Substitutions in a minibinder against an acylphosphatase

The target was an acylphosphatase from Rhodobacterales: MTRAADPDPFRPAGAVPLLITGSLADDGFLDWIRHRAGVLDLQAEIRRLSPTAIRVTVAGPDPLIWAMEAACSLGPAGVLVEDIAREPRQ

The starting design was a minibinder of 63 residues: SREALYRRKLEELLHELENSPDFSPAMIRAFRDIAEELLRAMGKSEESIERALAAFDRKVAAR

This is the structural model for those sequences.
Amino acid sequence: MTRAADPDPFRPAGAVPLLITGSLADDGFLDWIRHRAGVLDLQAEIRRLSPTAIRVTVAGPDPLIWAMEAACSLGPAGVLVEDIAREPRQ
Amino acid sequence: SREALYRRKLEELLHELENSPDFSPAMIRAFRDIAEELLRAMGKSEESIERALAAFDRKVAAR
Repeated sequence: MTRAADPDPFRPAGAVPLLITGSLADDGFLDWIRHRAGVLDLQAEIRRLSPTAIRVTVAGPDPLIWAMEAACSLGPAGVLVEDIAREPRQ
Repeated sequence: SREALYRRKLEELLHELENSPDFSPAMIRAFRDIAEELLRAMGKSEESIERALAAFDRKVAAR
């Protein structure tokens, strides 16, 4: 059994972690994020940190990562995104 | 504020368009669709959105 913090084996090297903050508790928001990443043909790993914070780690062409950031700022009905920032790599 | 966030993300998209050497048609379409959504979320009028998208299309065509 791997530890919960083990790297996802499907995440490519050079992935960019995005921290989304706001009022994000809506049940469908994670699926919404997966759909947007899929439309942009990005690889994405999504981890809810709390009702107010979600980390989305994305990999793909950098212009599409900027598009993903912008798309996530909108969010679906039921969430209120206050900020999205690229985090430093760990 | 949300308007400030949307304006910042729109500006970042436009900067990437102007400063990236290669944009596929799919990337351009994605940028255009998201830019329109951001403008609507900021409360822009239909006329203002049409003008902004026309300017976007002209910038893309000039590449």

The site centred on a helical stretch of the target from Asp62 to Leu74, including Pro63, Trp66, Glu69 and the small side chains of Ala67, Ala70 and Ala71. Target Arg36 and Leu40 also belonged to it, as did a strand from Leu80 to Ile84. The binder met this surface with the first two of its three helices and the loop between them.

Every structure and binding outcome here came from computation, not from experiment. Each mutant was made from the best design so far and compared with it.

When Y6H+K9Y was assessed, the binder was predicted to outperform the starting design. In its first helix, His6 kept the tyrosine's packing against target Ser73 and Leu74 and added a hydrogen bond to the Ser73 backbone. Binder Lys9 had touched target Ala70, formed a salt bridge with Glu69 and hydrogen-bonded to the Ile84 backbone. Tyr9 instead lay across target Trp66, Glu69, Ala70 and Ser73, with a hydrogen bond to Glu69.

Broader packing and the new hydrogen bonds may have outweighed losses along the strand, including the salt bridge from binder Arg8 to target Asp83. Neither substitution could be credited alone, and both were carried forward.

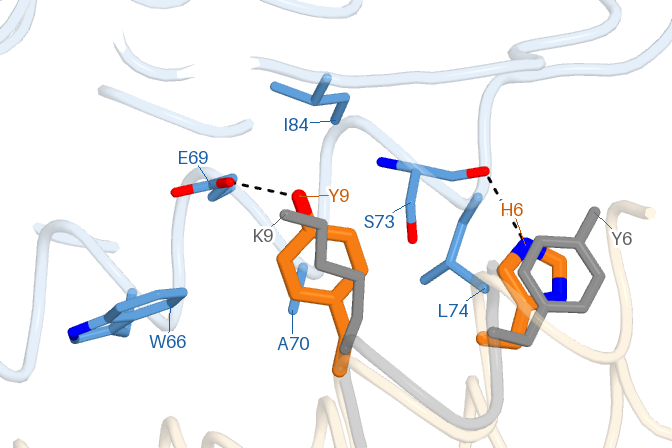
K9Y and Y6H, with old side chains in gray, new ones in orange, and target Trp66, Glu69, Ala70, Ser73, Leu74 and Ile84 in blue. The close-ups each come from a single predicted structure, whose polar contacts are dashed; only those that persist from model to model count as bonds in the text.

F23Y+I34V was a large loss for predicted binding. In the binder's loop, Tyr23 rested on target Pro63 as phenylalanine had. In its second helix, Ile34 had covered target Ala67 and Ala70, whereas Val34 met Ala70 and Ala71. A shorter side chain may fill the space over these alanines less well, though the added hydroxyl at position 23 could also have been responsible. Neither was kept.

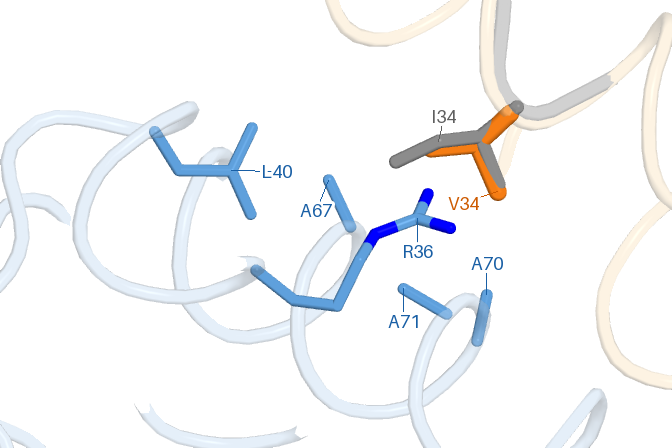
I34V beside target Ala67, Ala70 and Ala71.

Once L10F+S48E+V60A was made, the modelled interaction was strengthened. Position 10 in the binder's first helix and positions 48 and 60 in its third had no lasting contact with the target before or after. Binder Ile34 gained a contact with target Ala71, which may reflect a shift in how the helices sat, but the contacts did not otherwise explain the gain. All three were carried forward.

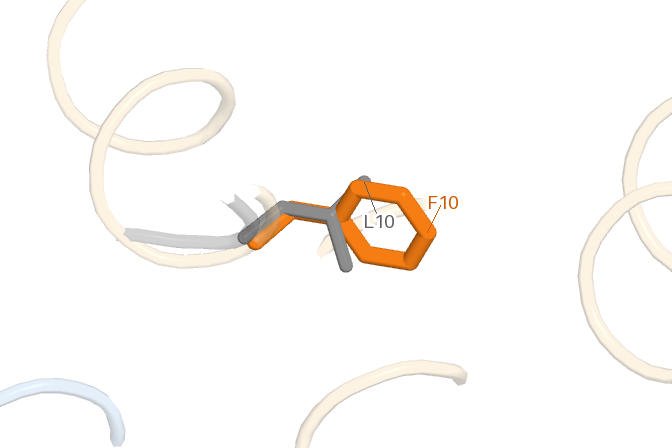
L10F, with the old binder laid onto the new pose and no target residue near enough to draw.

With E37R, the binder was predicted to fall far short of the best design so far. Glu37, in its second helix, had formed a salt bridge with target Arg36. Arginine kept the packing against target Leu74 but placed one positive charge beside another, probably turning attraction into repulsion. Glu37 stayed.

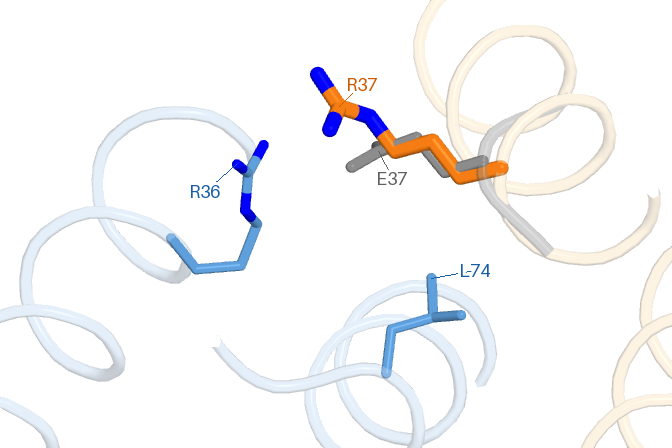
E37R beside target Arg36 and Leu74.

L13Q was a large loss for computed binding and was discarded. Leu13, in the binder's first helix, had packed against target Trp66 and Ala70, while glutamine only grazed Ala67 and Ala70. Alanine side chains offer an amide no hydrogen-bonding partner, so a polar residue probably suited this patch poorly.

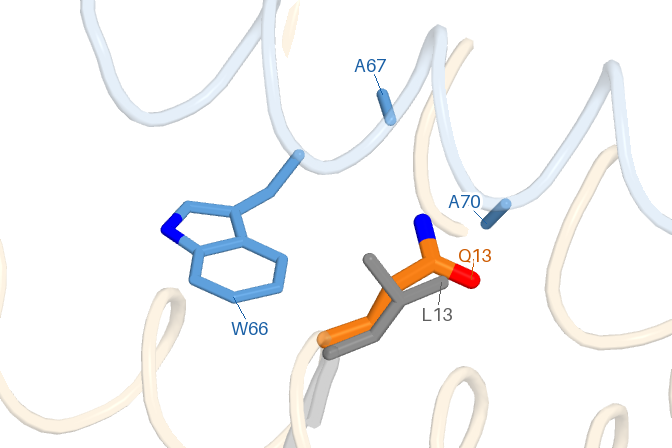
L13Q beside target Trp66, Ala67 and Ala70.

Once L13M+L38V was made, the predicted interaction was undermined. Binder Met13 touched target Ala67 in place of Trp66 and Ala70. In the second helix, Leu38 had rested against target Leu74, but the shorter valine scarcely reached it or Ala70. Looser hydrophobic packing at either position could have accounted for the loss, and both leucines stayed.

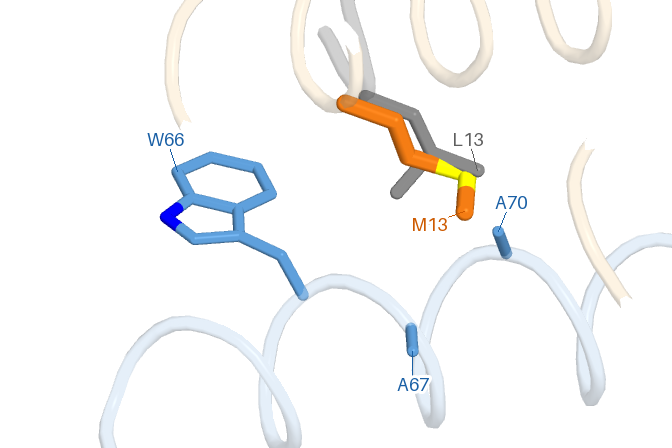
L13M beside target Trp66, Ala67 and Ala70.

On assessment, E12R+L13F was expected to underperform the best design so far. Binder Arg12 lay against target Trp66 as Glu12 had, and Phe13 kept leucine's partners while adding target Ala67. These contacts did not explain the decline, which showed that touching more residues need not mean a better fit. The pair was dropped.

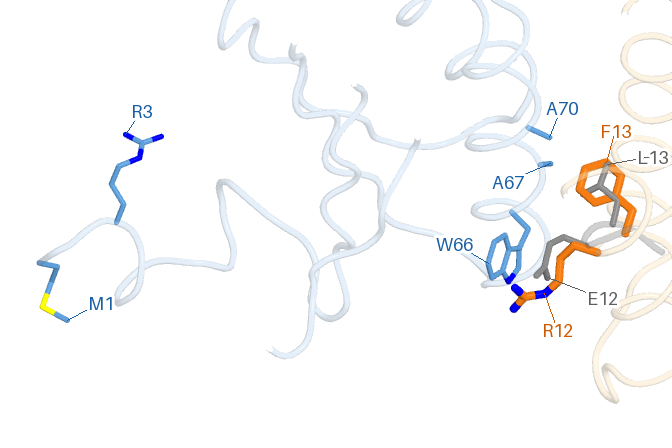
L13F and E12R with target Trp66, Ala67 and Ala70.

M27T was neutral for predicted binding. Met27, in the binder's second helix, had contacted target Pro61 and Leu64, and threonine kept only Leu64. Elsewhere, binder Leu5 regained target Asp83. Methionine's long reach seemed dispensable here, but the substitution was not adopted.

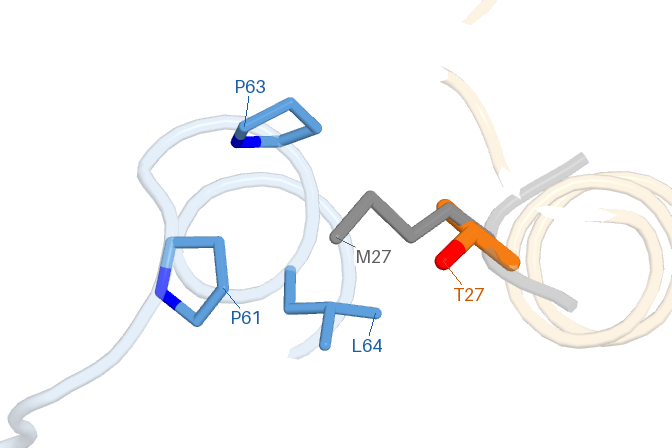
M27T beside target Pro61, Pro63 and Leu64.

Once L5F was made, the computed interaction was preserved at about the same level. Leu5, in the binder's first helix, had touched target Ser73 and Val81. The larger ring also reached Glu82 and Asp83, and binder Arg2 gained a hydrogen bond to the target's Val81 backbone. An aromatic ring may gain little from acidic neighbours. Leu5 stayed.

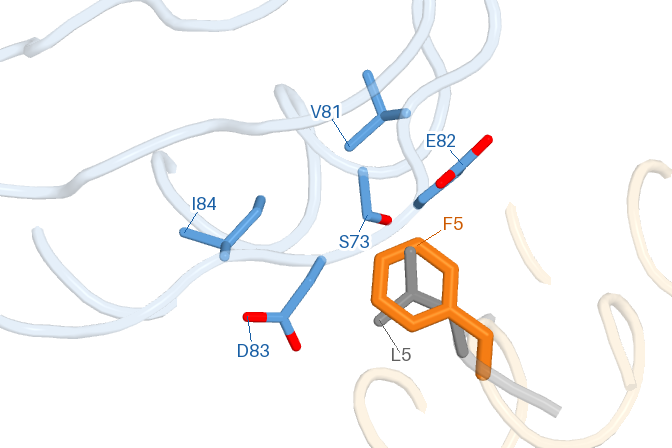
L5F beside target Ser73, Val81, Glu82 and Asp83.

The Y9Q+F31M+A41S mutant was predicted to underperform the best design so far. Binder Gln9 still hydrogen-bonded to target Glu69 and added a bond to the Ala70 backbone, but lost tyrosine's packing with Trp66, Ser73 and Ile84. In the binder's second helix, Met31 only skimmed target Pro63 and Ala67, where Phe31 had packed, and position 41 remained at the fringe of target Leu74. Losing two rings plausibly cost contact surface, though the effects were not separated. None was kept.

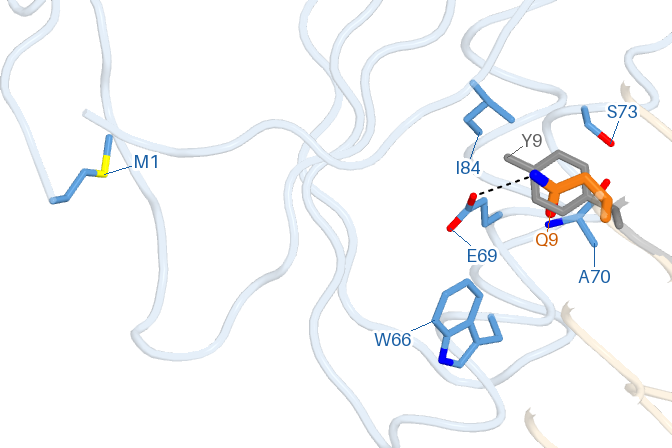
Y9Q beside target Trp66, Glu69, Ala70, Ser73 and Ile84.

R2F+E12F+A41S was a loss for modelled binding. Binder Phe2 extended arginine's contact with target Leu80 to Val81 and Glu82, while Ser41, like alanine, hardly met Leu74. Phe12 kept the contact with target Trp66, but binder Tyr9 and Glu16 both lost their packing against it. The new ring may have displaced them, although no substitution was tested alone. The mutant was set aside.

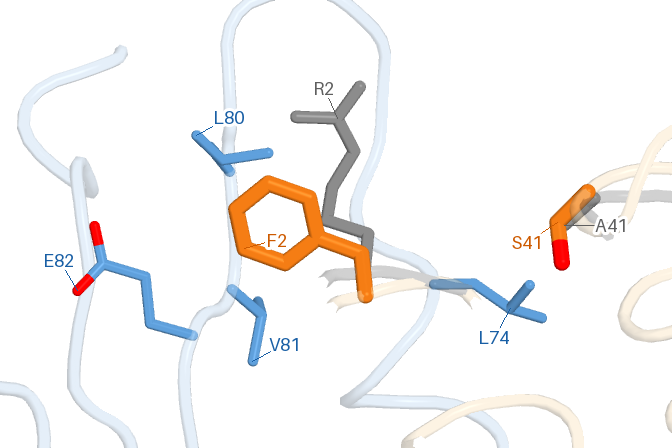
R2F and A41S with target Leu74, Leu80, Val81 and Glu82.

Once F23V was made, the predicted interaction was strengthened. Valine kept the binder loop's contact with target Pro63, and neighbouring Asp22 now joined it. In the first helix, Leu5 touched target Asp83 again and Arg8 recovered its salt bridge to that residue. The smaller side chain may have let the binder settle more closely at both ends of the site. F23V was carried forward.

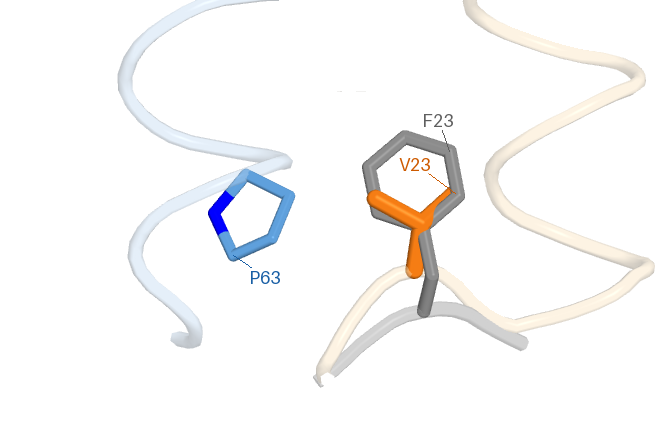
F23V beside target Pro63.

With Y9H, the binder was expected to perform like the best design so far. Histidine kept the packing against target Glu69, Ala70 and Ser73, but lost Trp66, Ile84 and the hydrogen bond to Glu69. This suggested that a smaller ring could serve and that tyrosine's hydroxyl was not essential. Tyr9 was retained.

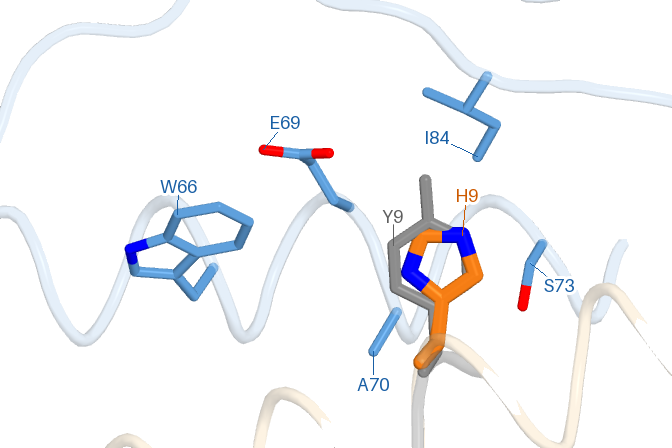
Y9H beside target Trp66, Glu69, Ala70, Ser73 and Ile84.

R2N+E16D+F31Y was neutral for computed binding. Binder Asn2 exchanged packing against target Leu80 for a hydrogen bond to the Glu82 backbone. Glu16, in the first helix, had packed against and hydrogen-bonded to target Trp66 while lying near the like-charged Asp62, whereas the shorter Asp16 merely brushed Pro63. Binder Tyr31 kept phenylalanine's contacts and added a hydrogen bond to the target's Pro63 backbone, but Arg8 lost its salt bridge. Gains and losses may have cancelled, and nothing was carried forward.

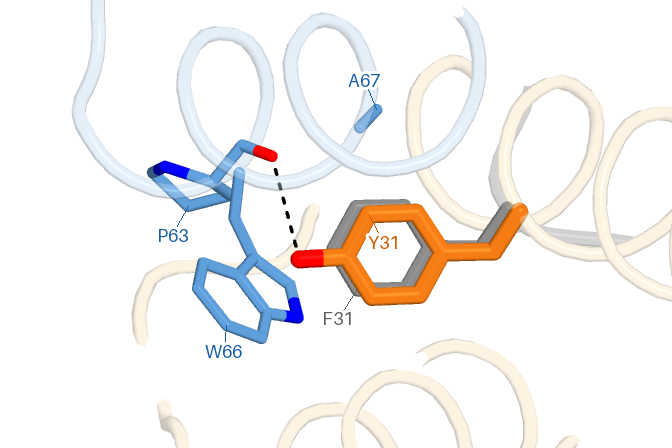
F31Y beside target Pro63, Trp66 and Ala67.

Once E37A was made, the modelled interaction was weakened. Alanine gave up the salt bridge to target Arg36 and most of the contact with Leu74, and binder Arg8 also lost its bridge to target Asp83. Removing the charge at position 37 had now caused a plain loss and reversing it a large one, consistent with a valuable ion pair. Glu37 stayed.

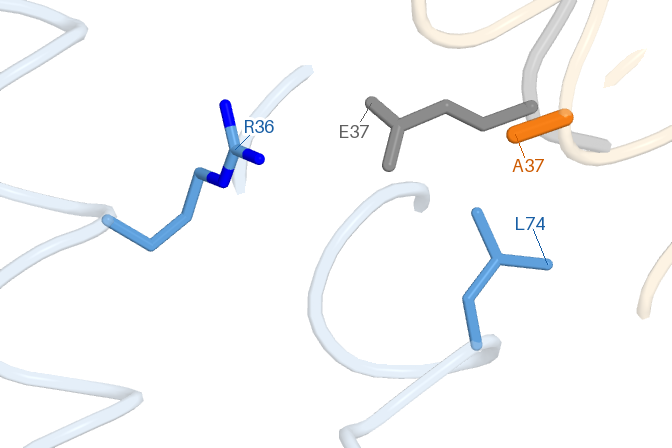
E37A beside target Arg36 and Leu74.

When I34Y was assessed, the binder was predicted to trail the best design so far. Its Ile34 had covered target Ala67, Ala70 and Ala71. Tyrosine lost Ala70 and hydrogen-bonded to target Arg36, while binder Glu37 lost its salt bridge to that arginine. The new bond appeared to come at the price of a more useful one, and the substitution was rejected.

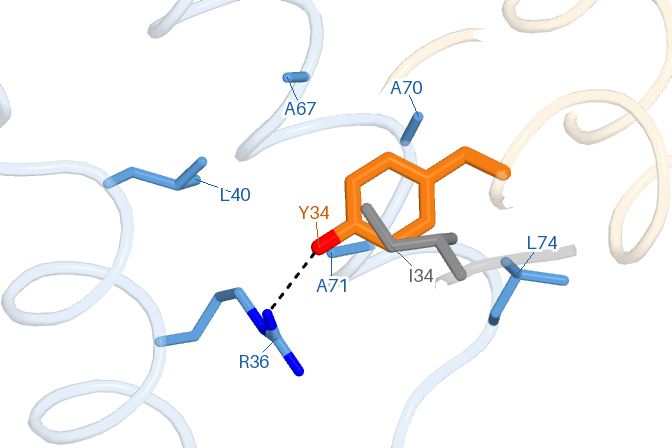
I34Y beside target Arg36, Ala67, Ala70 and Ala71.

E16P+A30D+L38I was a large loss for predicted binding. Binder Pro16 lost glutamate's hold on target Trp66, and proline, lacking a backbone amide hydrogen, may also have disturbed the helix. In the second helix, Asp30 put a charge against hydrophobic target Leu40, which alanine had hardly reached, while Ile38 kept leucine's contact with target Leu74. The first two seemed the likelier causes, but none was isolated or kept.

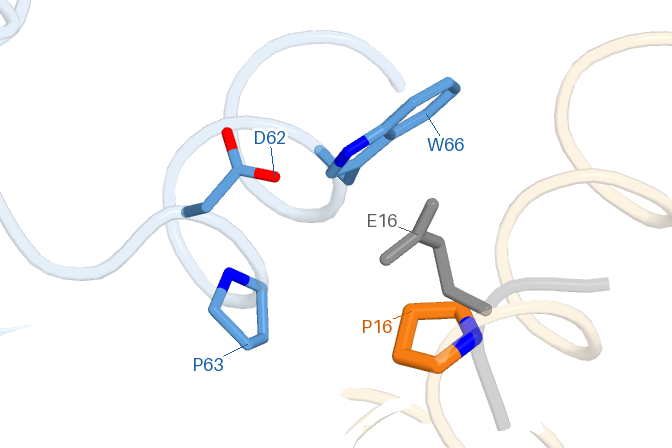
E16P with target Asp62, Pro63 and Trp66.

Once E16N+I34V+E37N was made, the computed interaction was severely undermined. Binder Asn16 touched target Pro63 instead of Trp66, Val34 lost target Ala67, and Asn37 had no salt bridge to target Arg36 and little contact with Leu74. Binder Leu5 and Arg8 also lost contacts with the target's strand. The result fitted the earlier losses involving positions 34 and 37, without showing each one's share. The mutant was discarded.

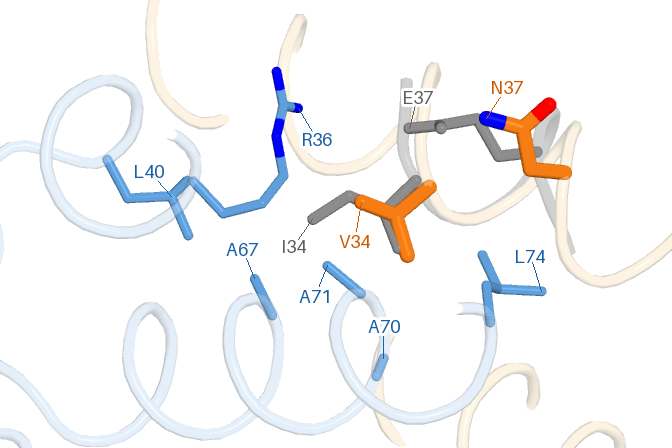
I34V and E37N with target Arg36, Ala67, Ala70, Ala71 and Leu74.

The best design overall carried Y6H+K9Y+L10F+F23V+S48E+V60A and was predicted to bind far better than the starting design, with a confidently modelled interface.

Its sequence was: SREALHRRYFEELLHELENSPDVSPAMIRAFRDIAEELLRAMGKSEEEIERALAAFDRKAAAR

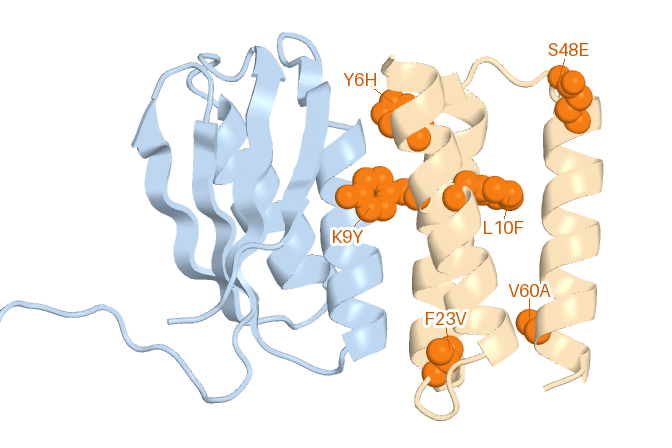
The whole final complex, with the target in pale blue, the binder in pale orange and side chains that differ from the start as orange spheres.

The predictions favored a binder that covered the target's Ala67, Ala70 and Ala71 with medium-sized aliphatic side chains, leucine at position 13 and isoleucine at 34, and paired target Arg36 with glutamate at 37. They also favored compact valine over phenylalanine at binder position 23, against target Pro63. Single substitutions supported each of these choices.

Evidence drawn mostly from combined substitutions favored histidine at binder position 6 by target Ser73, tyrosine or histidine at 9 over Glu69 and Ala70, an aromatic ring at 31 against Pro63 and Ala67, and leucine at 38 against Leu74. Binder Phe10, Glu48 and Ala60 helped as a group without steady target contacts, while positions 5 and 27 tolerated the alternatives tried.

The predictions argued against glutamine at binder position 13, a bulky tyrosine at 34, and removing or reversing the charge at 37. Less certainly, they disfavored valine at 34, proline at 16 and an acid at 30 facing target Leu40.